The target is an ABM domain-containing protein from a candidate division KSB1 bacterium.

Target sequence: MTILKLTVFIKPQKRTEFLQAMQSLILAAPPELGCLERAVYQRIDDENAYCCVQIWESQEKMAAHVNTDRFKALLGAIQVLGEKNELSQSVLYPLKAKAEIRP

Starting nanobody, numbered sequentially: QVQLVESGGGLVQPGGSLRLSCAASGFIGSINYMGWYRQAPGKQRELVARFASDGSTGYADSVKGRFTISGDNAKNTVYLQMNSLKPEDTAVYYCNAWERFEGRYVREIGYWGQGTQVTVSS

Predicted complex (target, then binder):
Amino acid sequence: MTILKLTVFIKPQKRTEFLQAMQSLILAAPPELGCLERAVYQRIDDENAYCCVQIWESQEKMAAHVNTDRFKALLGAIQVLGEKNELSQSVLYPLKAKAEIRP
Amino acid sequence: QVQLVESGGGLVQPGGSLRLSCAASGFIGSINYMGWYRQAPGKQRELVARFASDGSTGYADSVKGRFTISGDNAKNTVYLQMNSLKPEDTAVYYCNAWERFEGRYVREIGYWGQGTQVTVSS
Repeated sequence: MTILKLTVFIKPQKRTEFLQAMQSLILAAPPELGCLERAVYQRIDDENAYCCVQIWESQEKMAAHVNTDRFKALLGAIQVLGEKNELSQSVLYPLKAKAEIRP
Repeated sequence: QVQLVESGGGLVQPGGSLRLSCAASGFIGSINYMGWYRQAPGKQRELVARFASDGSTGYADSVKGRFTISGDNAKNTVYLQMNSLKPEDTAVYYCNAWERFEGRYVREIGYWGQGTQVTVSS
């Protein structure tokens, strides 16, 4: 499993436009095959800081999503509306059913 | 835990019809999307049709005009009416649903049914 993470710090005066773009480009569309979960979090202490998370079954499915026109449009919007952003990916290792977690 | 129960699969002759149903239960949030995917032996799973909570629908090009998706929001159930069936429609058909949680965040989680076999054979 692979996580796609997008951290965004939005210009304060552009927050409404950012939420509109998220709604129209990501949340209005059904998730693509291979997507297992997606979420948009707002930081508790900063109303202009957002973390968008997607969990994908494979890196190939996630890479195909990143190359869509819709995702590229989202990144373009974020470049205009945000002060800074970071796009990253991570590999998930399954937690074993009886893992011994040493103190 | 969300459960999806498919029914309505079977064996039909070419040109025949089947109606699939999928009922969702055990969700805490709202069901935002429900739909049908299919997987033939040796092929990847592909979208067939989807139904959104606002009533909008979408179809794969290979089934447009032959298949109709509909929903019953009161029962959290989606139906796939499959007409003019062809041998190439033979596959396991899977129900998919997306549970949505809203608040200070938005979270969506996907679920799959166990599948129902559709076989179109002369």

All structures and binding effects here are computed, and only experiments could confirm them.

## Round 1: Y33I/Y105R/G110R

The binder's Y33, in CDR1, hydrogen-bonded to the target's A28 backbone and rested against P30 and P31. In CDR3, Y105 touched the target's Y41, and G110 made a backbone hydrogen bond with the target's L36.

Y33I/Y105R/G110R was predicted to weaken binding greatly. No reliable pose emerged, and the three changes could not be judged separately, so the starting design remained the baseline.

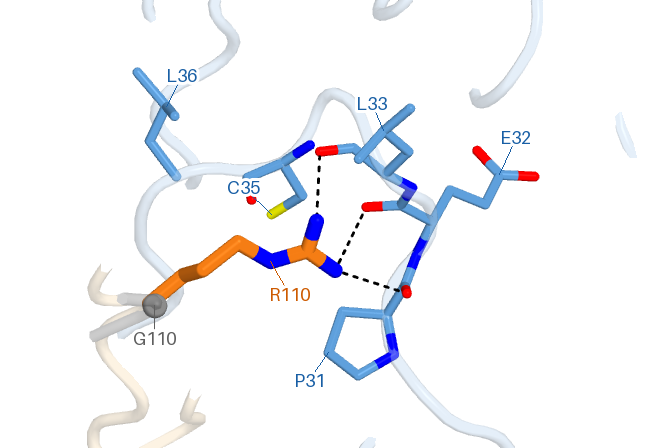
G110R near the target's P31, L33 and L36, with the old side chain gray, the new one orange and target residues blue. These views use one predicted model apiece and draw its polar contacts as dashes; the description keeps to bonds found in a majority of the models.

## Round 2: G110D

This round changed only the binder's G110, the backbone partner of the target's L36.

With G110D, binding was expected to fall far below the baseline. The complex had no convincing arrangement. A charged side chain may be hard to accommodate so near the target's backbone and greasy leucine.

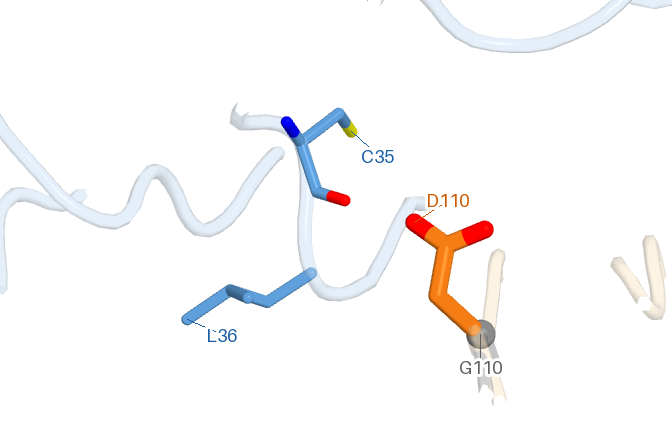
G110D, overlaid on the earlier pose, beside the target's C35 and L36.

## Round 3: Y105F

Y105F removed the hydroxyl from the binder ring lying against the target's Y41.

The change left predicted binding about as tight as before and was not kept. F105 preserved the contact, suggesting the hydroxyl was dispensable. The binder's R100 also gained hydrogen bonds to the target's Q23 and L27 backbone, without evident benefit.

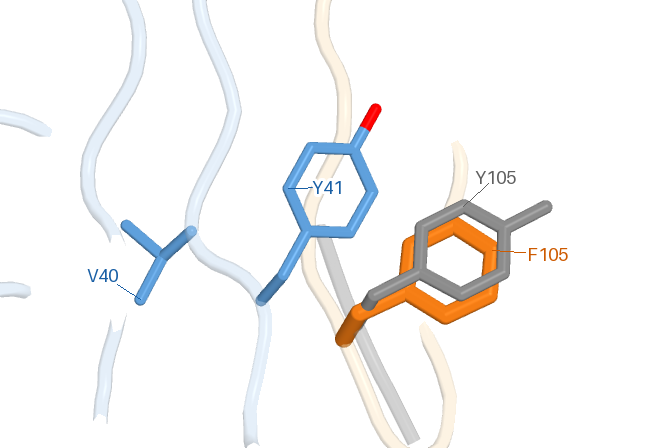
Y105F beside the target's V40 and Y41.

## Round 4: Y105N

Y105N replaced the same binder ring, the neighbor of the target's Y41, with a small polar amide.

Predicted affinity held steady, and the baseline stood. N105 still touched Y41 and added a hydrogen bond to the target's Q42 backbone, which may have offset losing the ring.

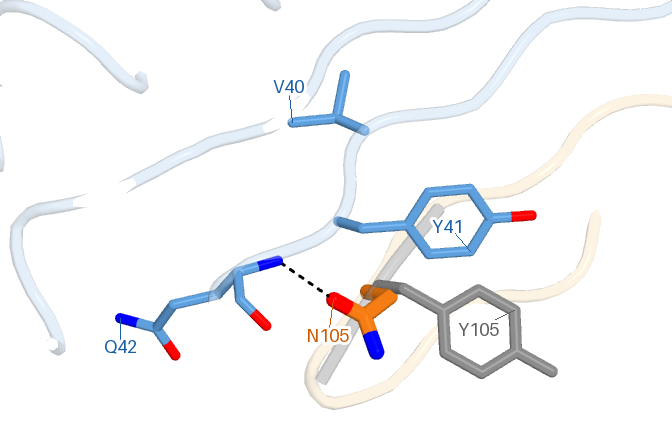
Y105N near the target's V40, Y41 and Q42.

## Round 5: W98S/R107W/E108Q

In the binder's CDR3, W98 contacted the target's P31, C35, L36 and E37. R107 formed a salt bridge with the target's E37 and touched A39, while E108 held the target's R38 through both a salt bridge and a backbone hydrogen bond.

W98S/R107W/E108Q was predicted to weaken binding severely, leaving no dependable pose. Losing a broad aromatic surface along with the charge pairs was plausibly too much at once.

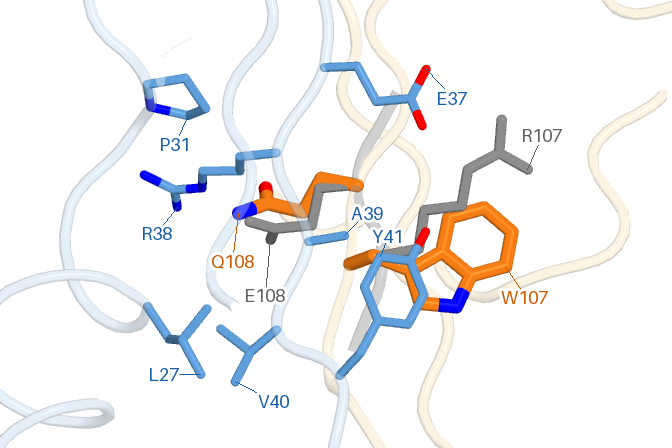
R107W/E108Q, overlaid on the earlier pose, near the target's E37, R38 and A39.

## Round 6: R50K/E108K/I109Q

The binder's R50, in CDR2, leaned on the target's P30. E108 paired with the target's R38, and I109 lay against the target's E37.

Binding of this variant was expected to drop far below the baseline, and its placement was uncertain. Putting lysine opposite R38 would turn attraction into repulsion, though the other changes may have contributed.

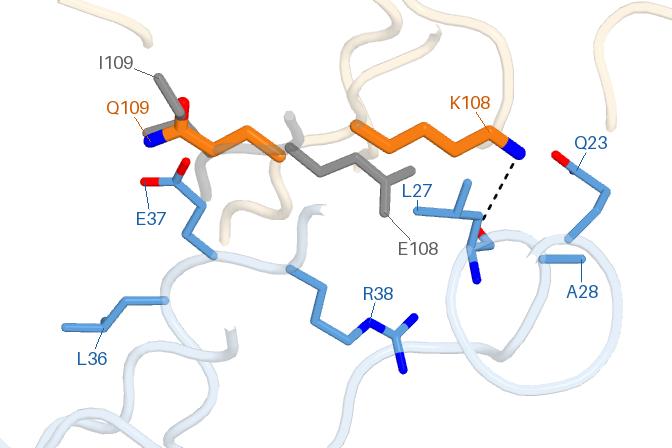
E108K/I109Q near the target's L36, E37 and R38.

## Round 7: R104K

The binder's R104, in CDR3, only grazed the target's Q42.

R104K left the modelled binding about the same and was not adopted. K104 made no lasting contact, suggesting that this peripheral position contributed little.

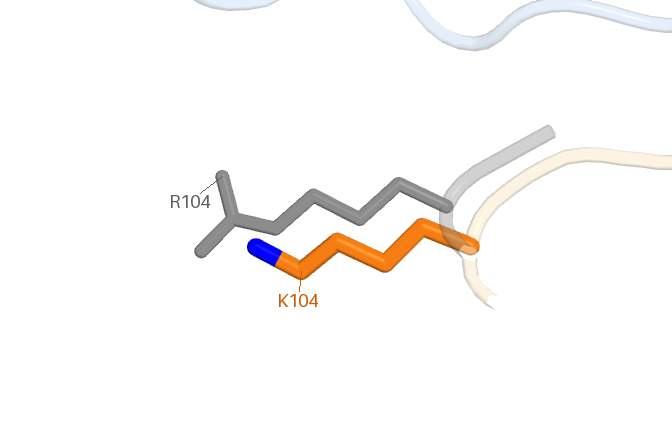
R104K, with no target residue near enough to draw.

## Round 8: Y105P

Y105P put proline in place of the binder tyrosine touching the target's Y41.

Predicted affinity fell. P105 still met Y41, and the binder's R100 gained a hydrogen bond to the target's L27 backbone, so the contacts did not explain the loss. Since phenylalanine and asparagine were tolerated, proline's restricted backbone may have been the problem.

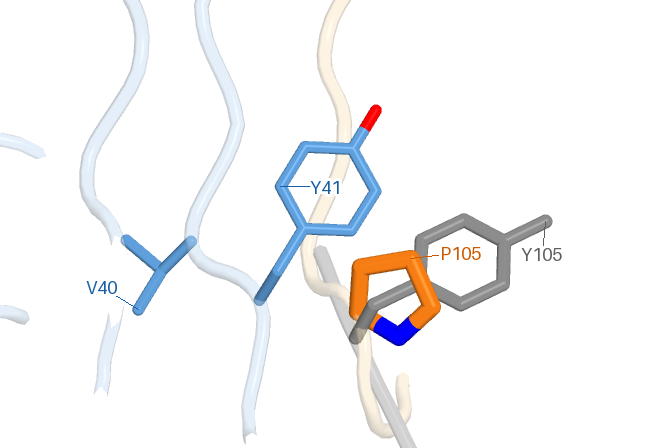
Y105P beside the target's V40 and Y41.

## Round 9: V106S

The binder's V106 nestled against the target's helix residue L27 and made a backbone hydrogen bond with V40 on a target strand.

V106S was predicted to weaken binding. Serine kept the backbone bond but lost the L27 contact, probably because it was too small and polar to cover the leucine.

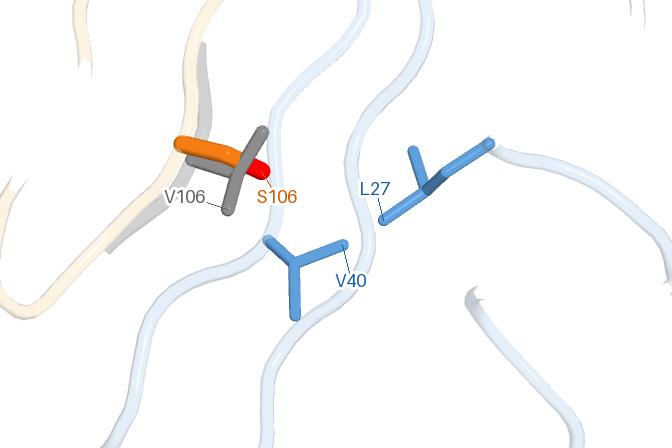
V106S near the target's L27 and V40.

## Round 10: I28T/E108D/G110S

The binder's I28, in CDR1, had no persistent target contact. E108 was salt-bridged and backbone-bonded to the target's R38, and G110 was backbone-bonded to the target's L36.

With I28T/E108D/G110S, binding was expected to increase, and this became the baseline. T28 stayed clear of the target, D108 preserved the R38 interactions, and S110 added contact with L36 while keeping its backbone bond. The binder's R100 now touched the target's L27 and hydrogen-bonded to its backbone, though it also approached the like-charged R38. The binder's W98 lost contact with the target's E37.

A shorter acid and a small, neutral serine may have fitted the strand more snugly, but no change was isolated.

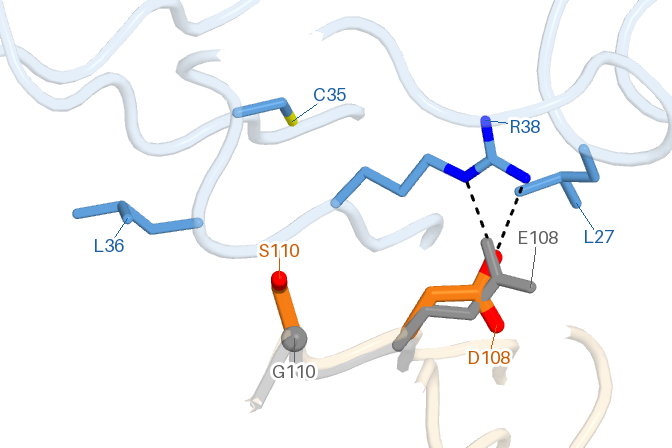
E108D/G110S beside the target's L36 and R38.

## Round 11: R107E

R107E reversed the charge of the binder residue that touched the target's A39 and formed a salt bridge with E37.

The change left the binder with looser predicted binding. E107 still contacted both residues, but now set one negative charge beside another, the likely cause.

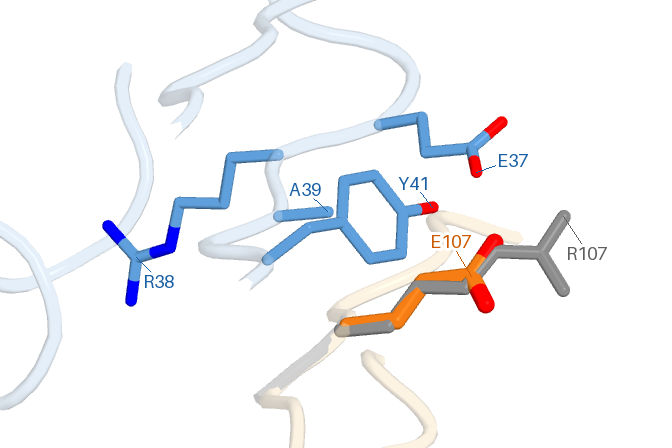
R107E near the target's E37 and A39.

## Round 12: D108H

The binder's D108 gripped the target's R38 by charge and through the backbone.

With histidine there, predicted affinity fell sharply, and no trustworthy pose remained. Bulkier and mostly neutral, histidine probably could not replace the salt bridge.

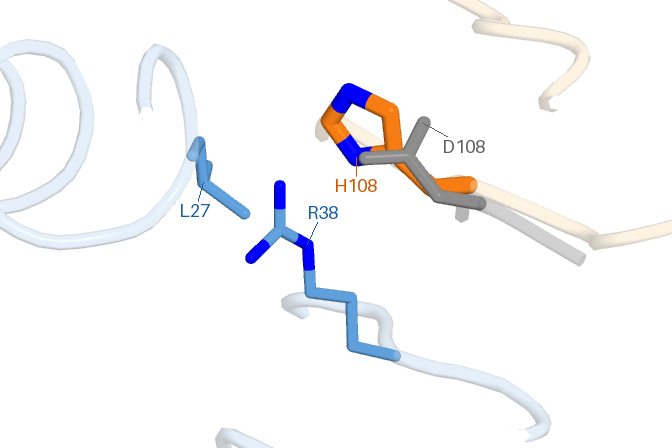
D108H near the target's L27 and R38.

## Round 13: Y33W/V106F/D108M

The binder's Y33 bonded to the target's A28 backbone and touched P30 and P31. V106 met the target's L27 and V40, and D108 paired with the target's R38.

Y33W/V106F/D108M was predicted to weaken binding. On the target, W33 now touched L27, A29 and P30, F106 touched I26 and V40, and M108 reached L27. The backbone bonds to V40 and R38 survived, but the A28 bond and R38 salt bridge disappeared. The binder's R100 also lost its L27 bond and moved away from R38. Extra hydrophobic bulk apparently did not repay the lost polar interactions.

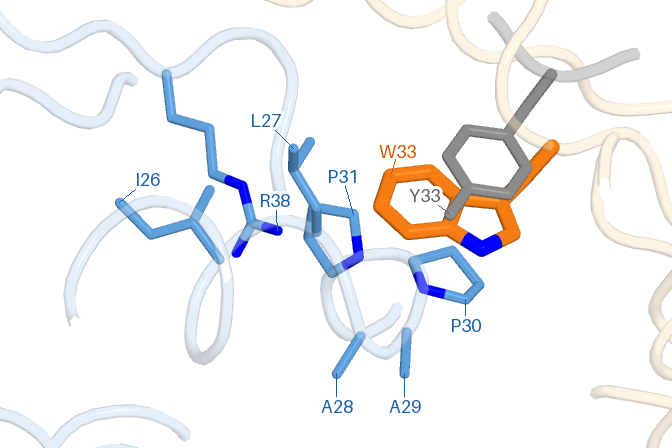
Y33W near the target's L27, A28, A29, P30 and P31.

## Round 14: N32I

The binder's N32, in CDR1, made no stable contact with the target.

With N32I, binding was expected to rise above the baseline, and the change was carried forward. I32 only brushed the target's R38, hardly enough to explain the gain. It may have helped indirectly by shaping the loop.

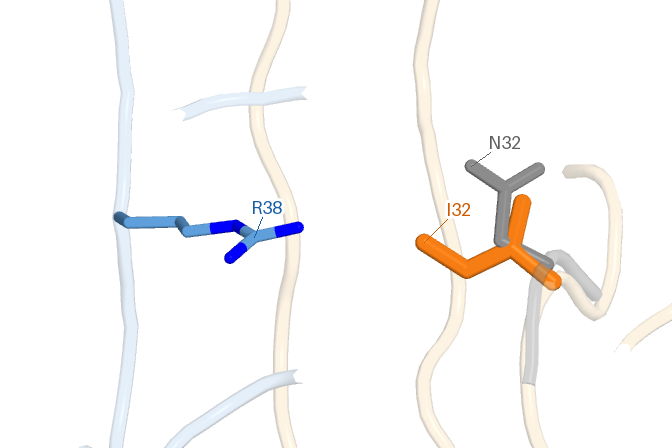
N32I near the target's R38.

## Round 15: Y33V/R107Y/D108K

The binder's Y33 bonded to the target's A28 backbone and touched P31, while R107 and D108 formed salt bridges with the target's E37 and R38.

These changes left predicted binding far weaker, without a credible pose. Removing the tyrosine and the charge pairs, while pointing lysine toward R38, probably undermined several anchors together.

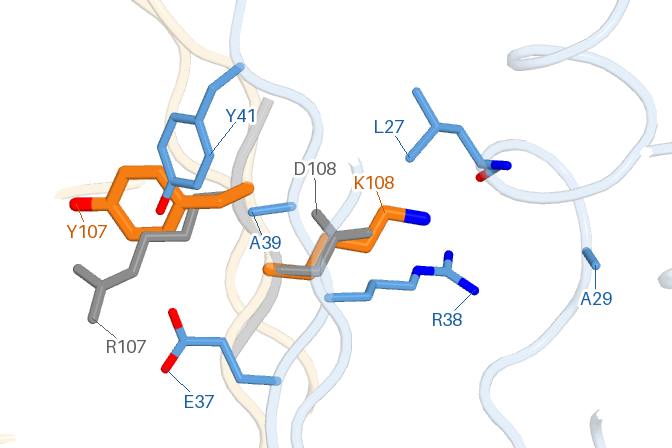
R107Y/D108K, overlaid on the earlier pose, near the target's E37, R38 and A39.

## Round 16: D54S/Y105F/D108E

The binder's D54, in CDR2, had no regular target contact. Y105 touched the target's Y41, and D108 paired with the target's R38.

Predicted affinity declined, although F105 and E108 kept the same contacts and S54 made none. Y105F alone had been neutral on the starting design, so the longer acid or the loss of D54 seemed likelier causes, but the contacts could not distinguish them.

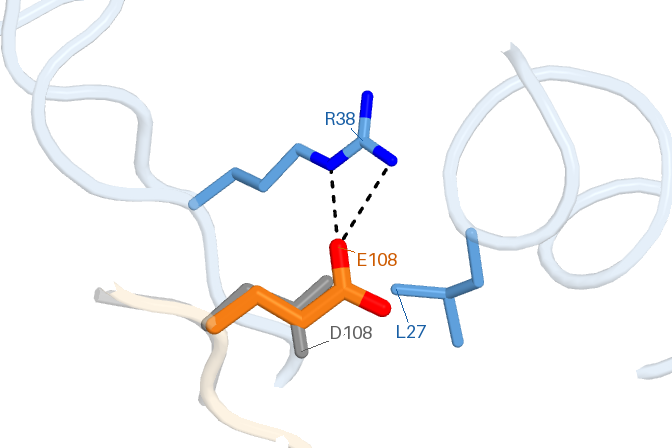
D108E near the target's L27 and R38.

## Round 17: I32V/R50S/R100S

The binder's I32 skimmed the target's R38, and R50 rested on the target's P30. R100 bonded to the target's L27 backbone while sitting near R38's positive charge.

I32V/R50S/R100S was predicted to weaken binding greatly, and no clear pose formed. Any relief from charge repulsion was presumably outweighed by shortening side chains that reached the target.

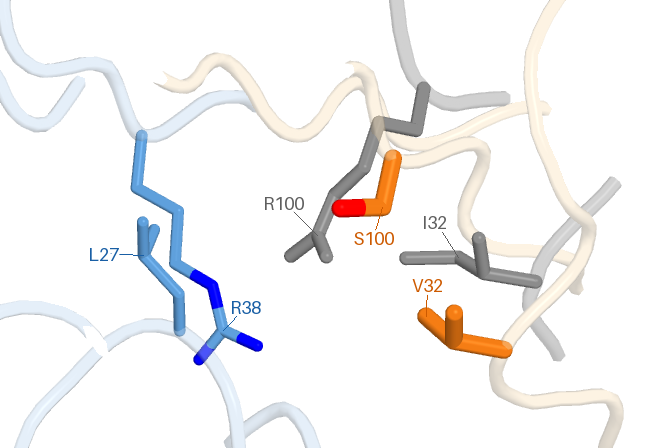
I32V/R100S near the target's L27 and R38.

## What this target wants

The best design came from round 14 and carried I28T/N32I/E108D/G110S. It was predicted to bind far better than the start, with moderate confidence in the modelled interface.

Final sequence: QVQLVESGGGLVQPGGSLRLSCAASGFTGSIIYMGWYRQAPGKQRELVARFASDGSTGYADSVKGRFTISGDNAKNTVYLQMNSLKPEDTAVYYCNAWERFEGRYVRDISYWGQGTQVTVSS

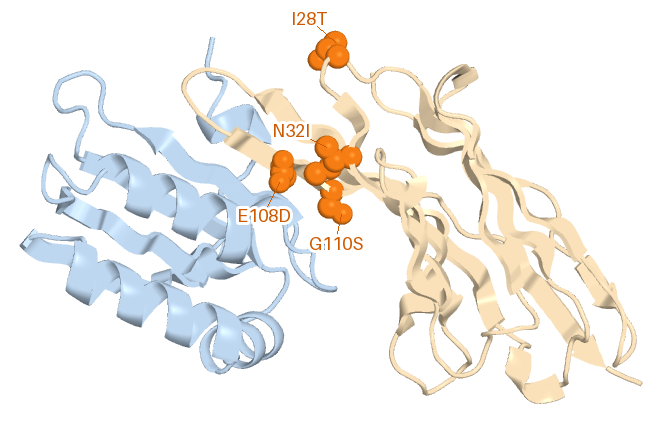
The final complex, with the target pale blue, the binder pale orange and changed side chains as orange spheres.

The predictions favor a CDR3 running along the target's L36–V40 strand, with backbone hydrogen bonds from binder positions 106, 108 and 110. Its side chains should complement the target's: valine's hydrophobic surface at 106 for L27, a positive charge at 107 for E37, an acid at 108 for R38, perhaps best aspartate, and a small neutral residue at 110 beside L36.

Around that strand, the favored design kept the binder's Y33, R50 and W98 against the target's P30–P31 loop, R100 at the target's L27, and framework residues Y37, R45 and W112 around the target's L33, though none was tested alone. Isoleucine was favored over asparagine at binder position 32, while 104 and 105 allowed some variation.

The predictions argue against an acid at binder position 107 or 110, losing the acid at 108, serine at 106 and proline at 105.